Designing a nanobody against a Bacillota phage protein

The target is a phage protein from Bacillota, or possibly one domain of it: MTTQKPTISGQTQSGFKYVLKKKDLNNFELFEALSELQDNPLLLPKVVLLLLGCEQKKMLYDHVREKDGTVPIEKIEKEITDIFKQVKEIKN

The starting nanobody, numbered sequentially along the chain, is: EVQLQASGGGLVQAGGSLRLSCAASRSINIFMEFGWYRQAPGKQRELVASIIGYDDRDYPDSVKGRFAISRDNAENTVYLQMNSLKPEDTAVYYCNTDVAGIQDFWGQGTQVTVSS

This is the structural model for those sequences.
Amino acid sequence: MTTQKPTISGQTQSGFKYVLKKKDLNNFELFEALSELQDNPLLLPKVVLLLLGCEQKKMLYDHVREKDGTVPIEKIEKEITDIFKQVKEIKN
Amino acid sequence: EVQLQASGGGLVQAGGSLRLSCAASRSINIFMEFGWYRQAPGKQRELVASIIGYDDRDYPDSVKGRFAISRDNAENTVYLQMNSLKPEDTAVYYCNTDVAGIQDFWGQGTQVTVSS
Repeated sequence: MTTQKPTISGQTQSGFKYVLKKKDLNNFELFEALSELQDNPLLLPKVVLLLLGCEQKKMLYDHVREKDGTVPIEKIEKEITDIFKQVKEIKN
Repeated sequence: EVQLQASGGGLVQAGGSLRLSCAASRSINIFMEFGWYRQAPGKQRELVASIIGYDDRDYPDSVKGRFAISRDNAENTVYLQMNSLKPEDTAVYYCNTDVAGIQDFWGQGTQVTVSS
């Protein structure tokens, strides 16, 4: 019988390489933050932290950071939606 | 928990159009992937449209160019515009959302029947 891996890894369309812990995907606080995002967009950094952890959050920010130092919100959003789409595809 | 209510099905002549609606019980956002699926008698359920993010949409070849998915976050509703309908599009249509890639929520189906 094959044991399930504790992590899911992949690469977004922009080339960001990520590793997710399966326990973090089964975290109700992540689901709660996602469900509240429409009403409180300030929860987006919390979603990133809950999904990726502190180290990968930093790596994601640096990956999308522009030359002027800004981290564009829409690029963070695109990376996160890419990850969720890939997680669903792996689960299927 | 997200409850989904699909509507807009009915009987239409071949070549006609229908617009399906999927109303969500909670606020929706770009991080939720929405999909329309269909199931004809004796066949497996198949995806016919999906949307995530601002404009990431996918369609199988069988409906590409004829079906269009859209999302209106202010109305908490996802739509499926179906044009140039064919008898082989006859099926029960379901909407679904997936949160974080792992949490599925499904709506009740709505019947679409396309007569020749």

All structures and binding effects here are computed, so experiments might show something different.

The first variant combines I30H and F31L in the binder's CDR1. In the starting design, which is the initial baseline, Ile30 rests against target Glu77, while Phe31 contacts target Leu34, Leu37, Leu44, Glu77, Ile80, Thr81 and Phe84. Predicted affinity decreases sharply, and no reliable binding arrangement emerges. Leucine may underfill this largely hydrophobic pocket, although His30 could also be responsible.

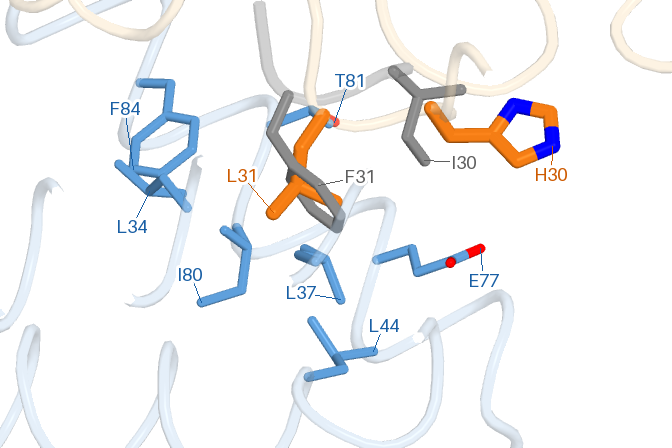
F31L and I30H near target Leu34, Leu37, Glu77 and Phe84, with old side chains gray, new ones orange and target residues blue. Each close-up shows one of several predicted models, with close polar atoms joined by dashes; some don't hold up in repeat predictions, and the text doesn't count them.

Y54R in CDR2 is paired with V99I in CDR3. Tyr54 packs against and hydrogen-bonds to target Glu77, and Val99 touches target Phe31 and Leu34. The pair is predicted to weaken binding. Arg54 forms a salt bridge with Glu77 and touches target Glu74, but Ile99 loses Leu34, and CDR3 gives up two polar links to target Lys91. Disturbance of that loop may outweigh the new charge pair.

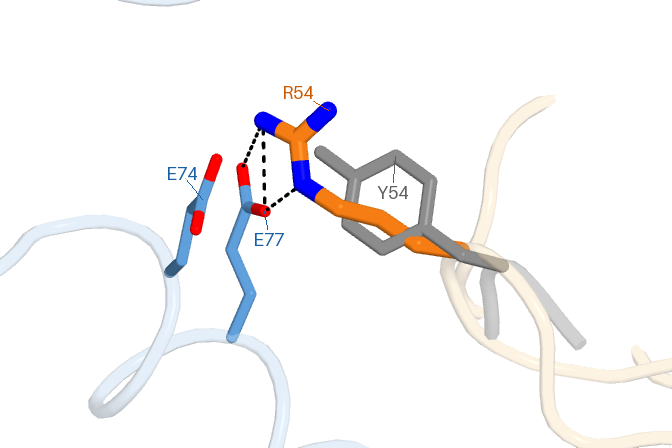
Y54R beside target Glu74 and Glu77.

I102Y replaces a CDR3 residue that lies against target Leu25 and makes a backbone hydrogen bond to target Lys91. This variant is a much poorer predicted binder. Tyr102 reaches target Leu25, Leu30, Phe31 and Leu34 and forms new hydrogen bonds, but binder Val99 and Phe105 lose target Phe31, and the links to Lys91 disappear. In this setting, the ring seems to displace its neighbors.

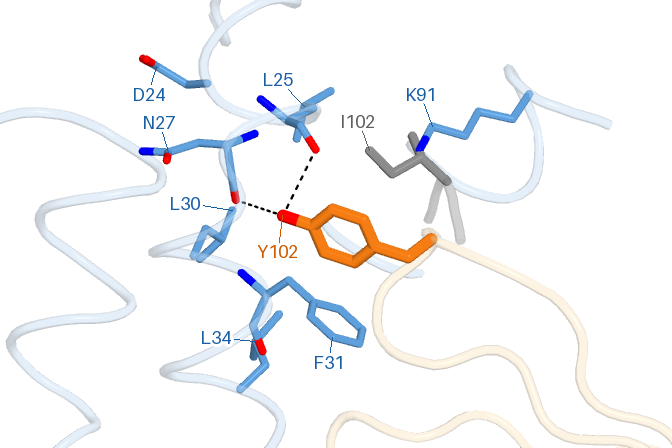
I102Y among target Leu25, Leu30, Phe31, Leu34 and Lys91.

E33F removes a CDR1 glutamate that forms a salt bridge with target Lys88. The substitution is predicted to strengthen binding, and the variant becomes the baseline. Phe33 packs against Lys88, which now pairs with binder Asp98 and Asp104. Lysine has a long hydrocarbon stem, so the ring probably covers that stem while leaving the charged tip to other partners.

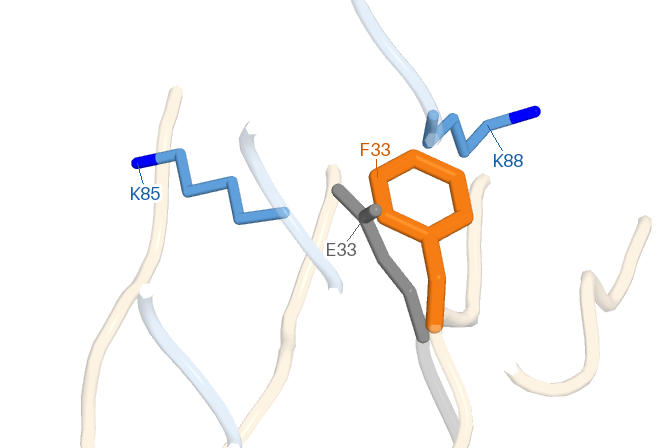
E33F near target Lys85 and Lys88.

N29S and I30K alter adjacent CDR1 positions. Asn29 hydrogen-bonds to the backbone of target Leu34, and Ile30 leans on target Glu77. Predicted affinity decreases greatly, and the model cannot place the binder with confidence. Although lysine could in principle pair with Glu77, losing the isoleucine's packing, the asparagine's hydrogen bond or both may matter more.

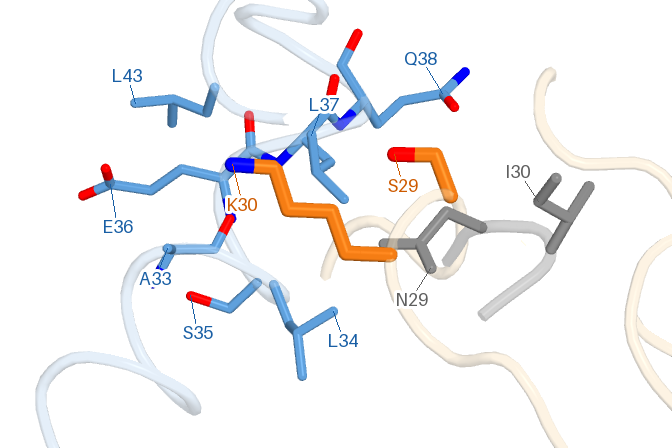
N29S and I30K laid onto the baseline pose, near target Leu34, Leu37 and Gln38.

The next variant carries I30T and D98E. Besides the contact between Ile30 and target Glu77, these affect CDR3 Asp98, which forms salt bridges with target Lys88 and Lys91. The result is a far poorer predicted binder with no dependable pose. Threonine keeps isoleucine's branching but adds polarity, and glutamate keeps the charge but extends it. Either difference might upset a close fit.

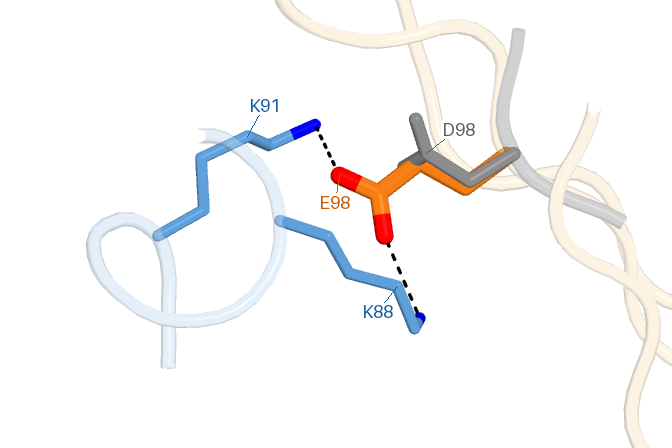
D98E beside target Lys88 and Lys91.

S27Y enlarges a CDR1 residue touching target Gln38, while F31S shrinks the binder side chain in the hydrophobic pocket. Together they are predicted to weaken binding severely, leaving the arrangement of the complex uncertain. A small, polar serine would probably leave the pocket empty, though the effect of Tyr27 cannot be separated.

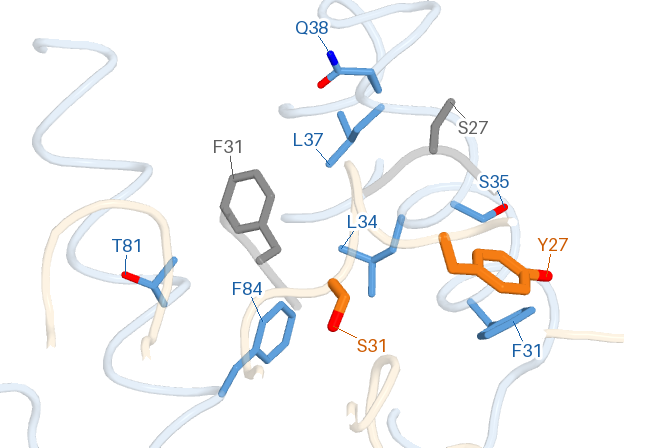
F31S and S27Y laid onto the baseline pose, near target Leu34, Leu37, Gln38 and Phe84.

F33Y and A100T each introduce a hydroxyl group. Phe33 lies against target Lys88, and CDR3 Ala100 against target Phe84. Predicted affinity increases, and both substitutions enter the baseline. Tyr33 keeps the lysine contact, while Thr100 retains Phe84, reaches target Leu30 and hydrogen-bonds to the backbone of target Leu25. These additions make threonine the likelier contributor, although neither change is tested alone.

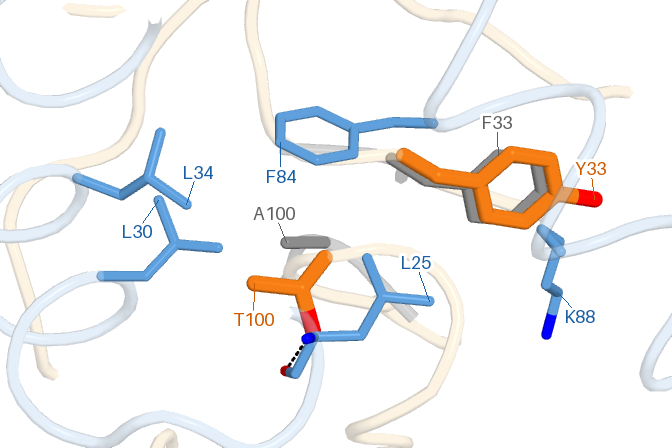
A100T and F33Y with target Leu25, Leu30, Phe84 and Lys88.

I52T is then combined with D98E. In CDR2, Ile52 touches target Thr81 and Lys85, while Asp98 still bridges target Lys88 and Lys91. This pair is predicted to weaken binding greatly, and no convincing pose is found. Glu98 is common to this loss and an earlier one, which casts suspicion on its extra length, but both variants also replace an interface isoleucine with threonine.

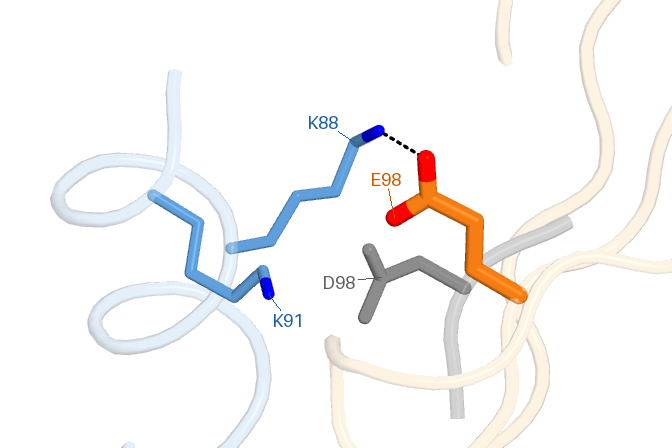
D98E with target Lys88 and Lys91.

M32Q changes a CDR1 residue with no consistent target contact, and V99S changes the valine resting on target Phe31 and Leu34. Predicted affinity decreases steeply. Neither new residue holds a steady contact, and binder Asp104 loses a salt bridge with target Lys91. Removing hydrophobic packing at position 99 is a plausible cause, though Gln32 might also disturb its own loop.

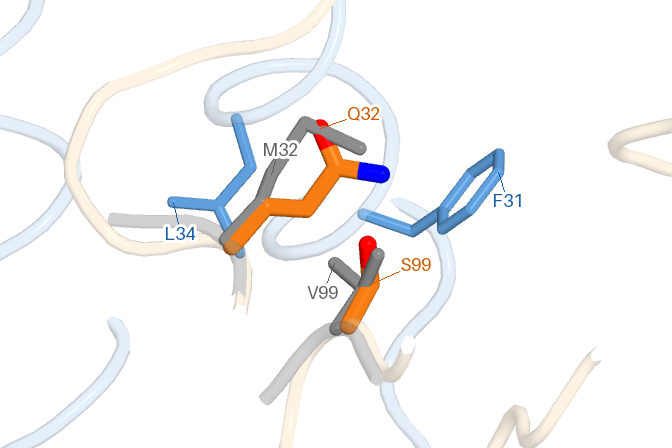
V99S and M32Q, shown with target Phe31 and Leu34.

N29S now appears alone, replacing the asparagine bonded to the backbone of target Leu34. The variant is a poorer predicted binder. Ser29 only grazes Leu34, and binder Ser27 loses target Gln38. Serine is probably too short to preserve the hydrogen bond. The loss is milder than with N29S and I30K together, suggesting that Lys30 added harm, although the baseline has since changed.

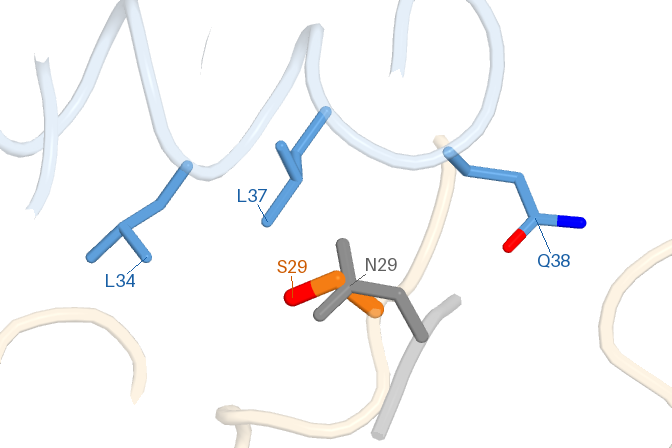
N29S near target Leu34, Leu37 and Gln38.

I102Y and Q103Y put two aromatic rings in CDR3. Ile102 currently contacts target Leu25, Asn26 and Lys91, whereas Gln103 only brushes the latter two. The substitutions are predicted to strengthen binding and are carried forward. Tyr102 packs against Leu25 and Asn26, and Tyr103 hydrogen-bonds to Asn26 while touching it and target Phe31. Unlike in the single I102Y variant, Tyr102 stays clear of Phe31, and binder Val99 and Phe105 keep their contacts. Its value thus seems to depend on its surroundings, which now include Thr100 and Tyr103.

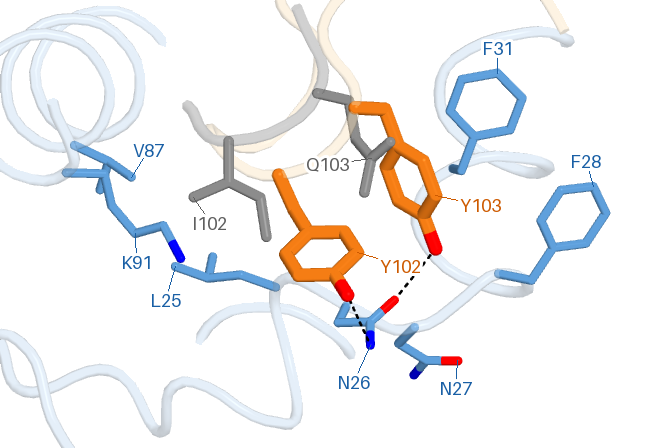
Q103Y and I102Y near target Leu25, Asn26, Phe31 and Lys91.

I28V and F31V shorten two CDR1 side chains. Ile28 has only a glancing contact with target Gln38, while binder Phe31 fills the hydrophobic pocket. The variant is a much poorer predicted binder. Val28 behaves like its predecessor, but Val31 no longer reaches target Leu44, Glu77 or Ile80, and binder Ile30 loses a contact with target Thr81. Incomplete filling of the pocket is the likely explanation.

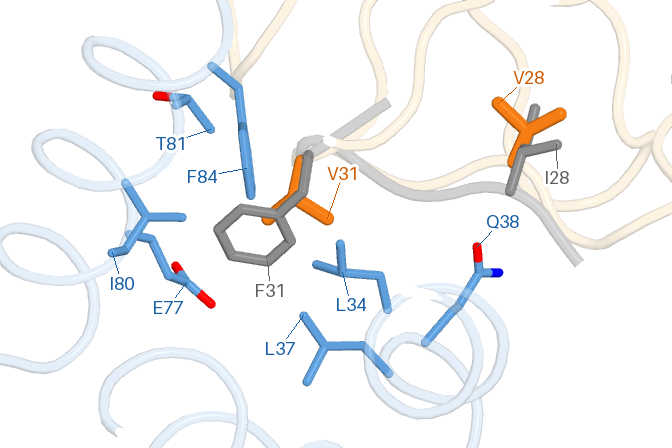
F31V and I28V with target Leu34, Gln38, Glu77, Ile80 and Phe84.

I52G and Y54N both lie in CDR2. Ile52 now packs against target Phe84 and Lys85, and Tyr54 holds target Glu77 through packing and a hydrogen bond. Predicted affinity decreases drastically, and the binder has no well-defined placement. Both replacements remove bulk, and glycine adds flexibility, so the loop may no longer sit firmly on the target helix.

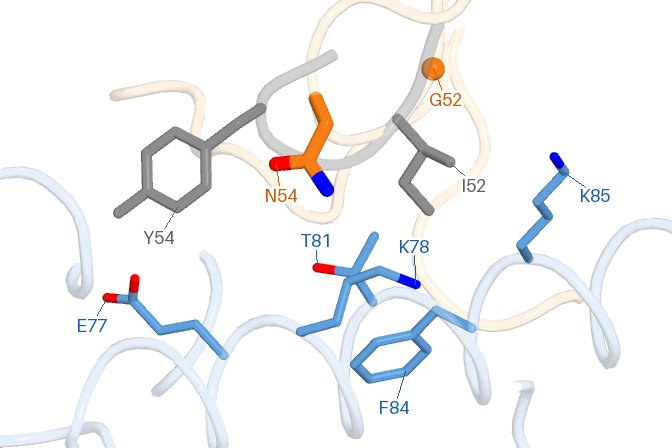
Y54N and I52G near target Glu77, Phe84 and Lys85.

Another variant joins I30L with T100K. Ile30 touches target Glu77 and Thr81, while Thr100 nestles among target Leu25, Leu30 and Phe84, bonded to the Leu25 backbone. The combination is predicted to weaken binding greatly and yields no trustworthy pose. A long, charged lysine seems ill suited to that hydrophobic recess, though leucine's different branching may also contribute.

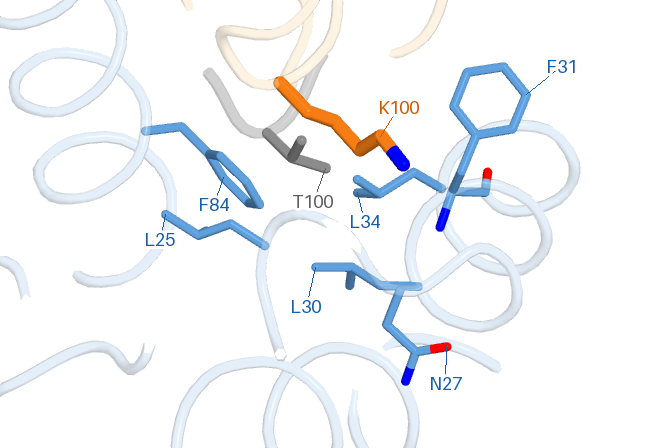
T100K among target Leu25, Leu30, Phe31 and Phe84.

Y54W exchanges the tyrosine that packs against and hydrogen-bonds to target Glu77 for a larger aromatic residue. Predicted affinity is essentially unchanged, and the baseline keeps tyrosine. Trp54 preserves the hydrogen bond but not the packing, suggesting that either ring can serve as a donor to the glutamate.

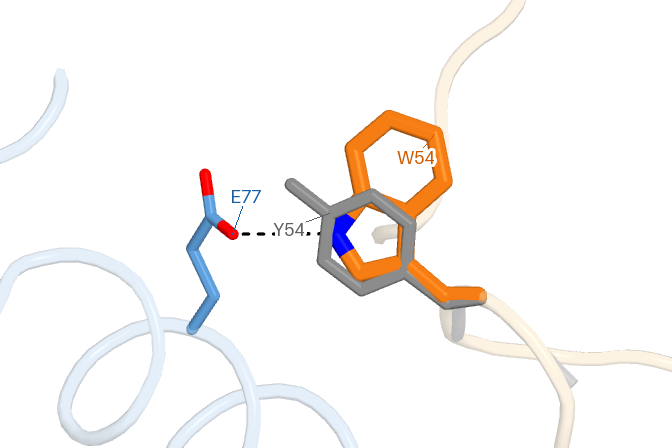
Y54W beside target Glu77.

F31M puts a flexible side chain in place of the binder's ring in the pocket lined by target Leu34, Leu37, Leu44, Ile80 and Phe84. The variant is about as good a predicted binder as the baseline, which retains phenylalanine. Met31 keeps every pocket contact except Leu44, although binder Ile30 loses target Thr81. Hydrophobic reach therefore appears more important here than aromaticity.

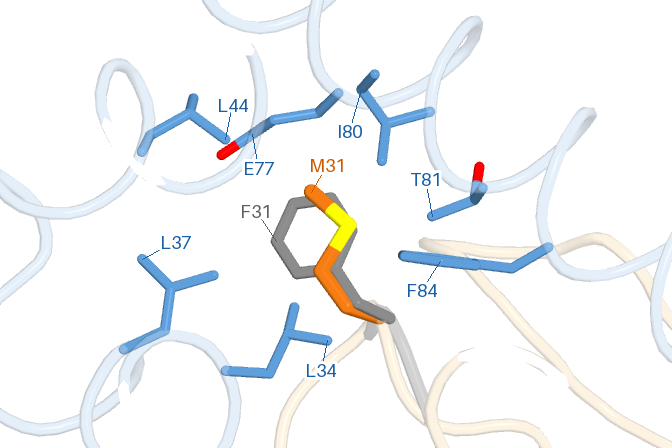
F31M among target Leu34, Leu37, Leu44, Ile80 and Phe84.

The best design overall carries E33Y, A100T, I102Y and Q103Y, and is a far better predicted binder than the start, with a confidently modelled interface. Its sequence is: EVQLQASGGGLVQAGGSLRLSCAASRSINIFMYFGWYRQAPGKQRELVASIIGYDDRDYPDSVKGRFAISRDNAENTVYLQMNSLKPEDTAVYYCNTDVTGYYDFWGQGTQVTVSS

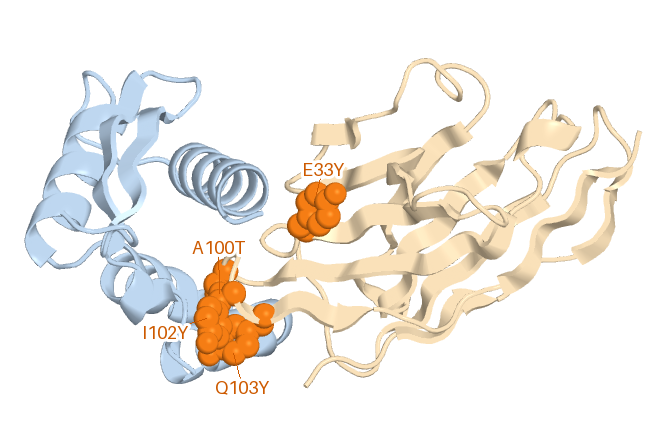
The final complex, with the target pale blue, the binder pale orange and side chains that differ from the start as orange spheres.

For this target, the predictions favor a large hydrophobic side chain at binder position 31, either phenylalanine or methionine, in the pocket around target Leu34, Leu37, Ile80 and Phe84. Nearby, they favor binder Asn29 for its bond to the target backbone, Ile30 and Ile52 for packing, and tyrosine or tryptophan at position 54 facing target Glu77. Target Lys88 appears best served by an aromatic ring at binder position 33, with Asp98 and Asp104 supplying the charge. Elsewhere in CDR3, the preferred set is Val99, Thr100 and the two tyrosines at 102 and 103, covering the target surface around Leu25, Asn26, Leu30 and Phe31.

The predictions argue against shortening Asn29 or introducing Tyr102 alone into the starting loop. They also discourage small residues at binder positions 31 and 52, replacement of Ile30, glutamate at 98, serine at 99 and lysine at 100, although these cautions rest on paired substitutions and are less certain.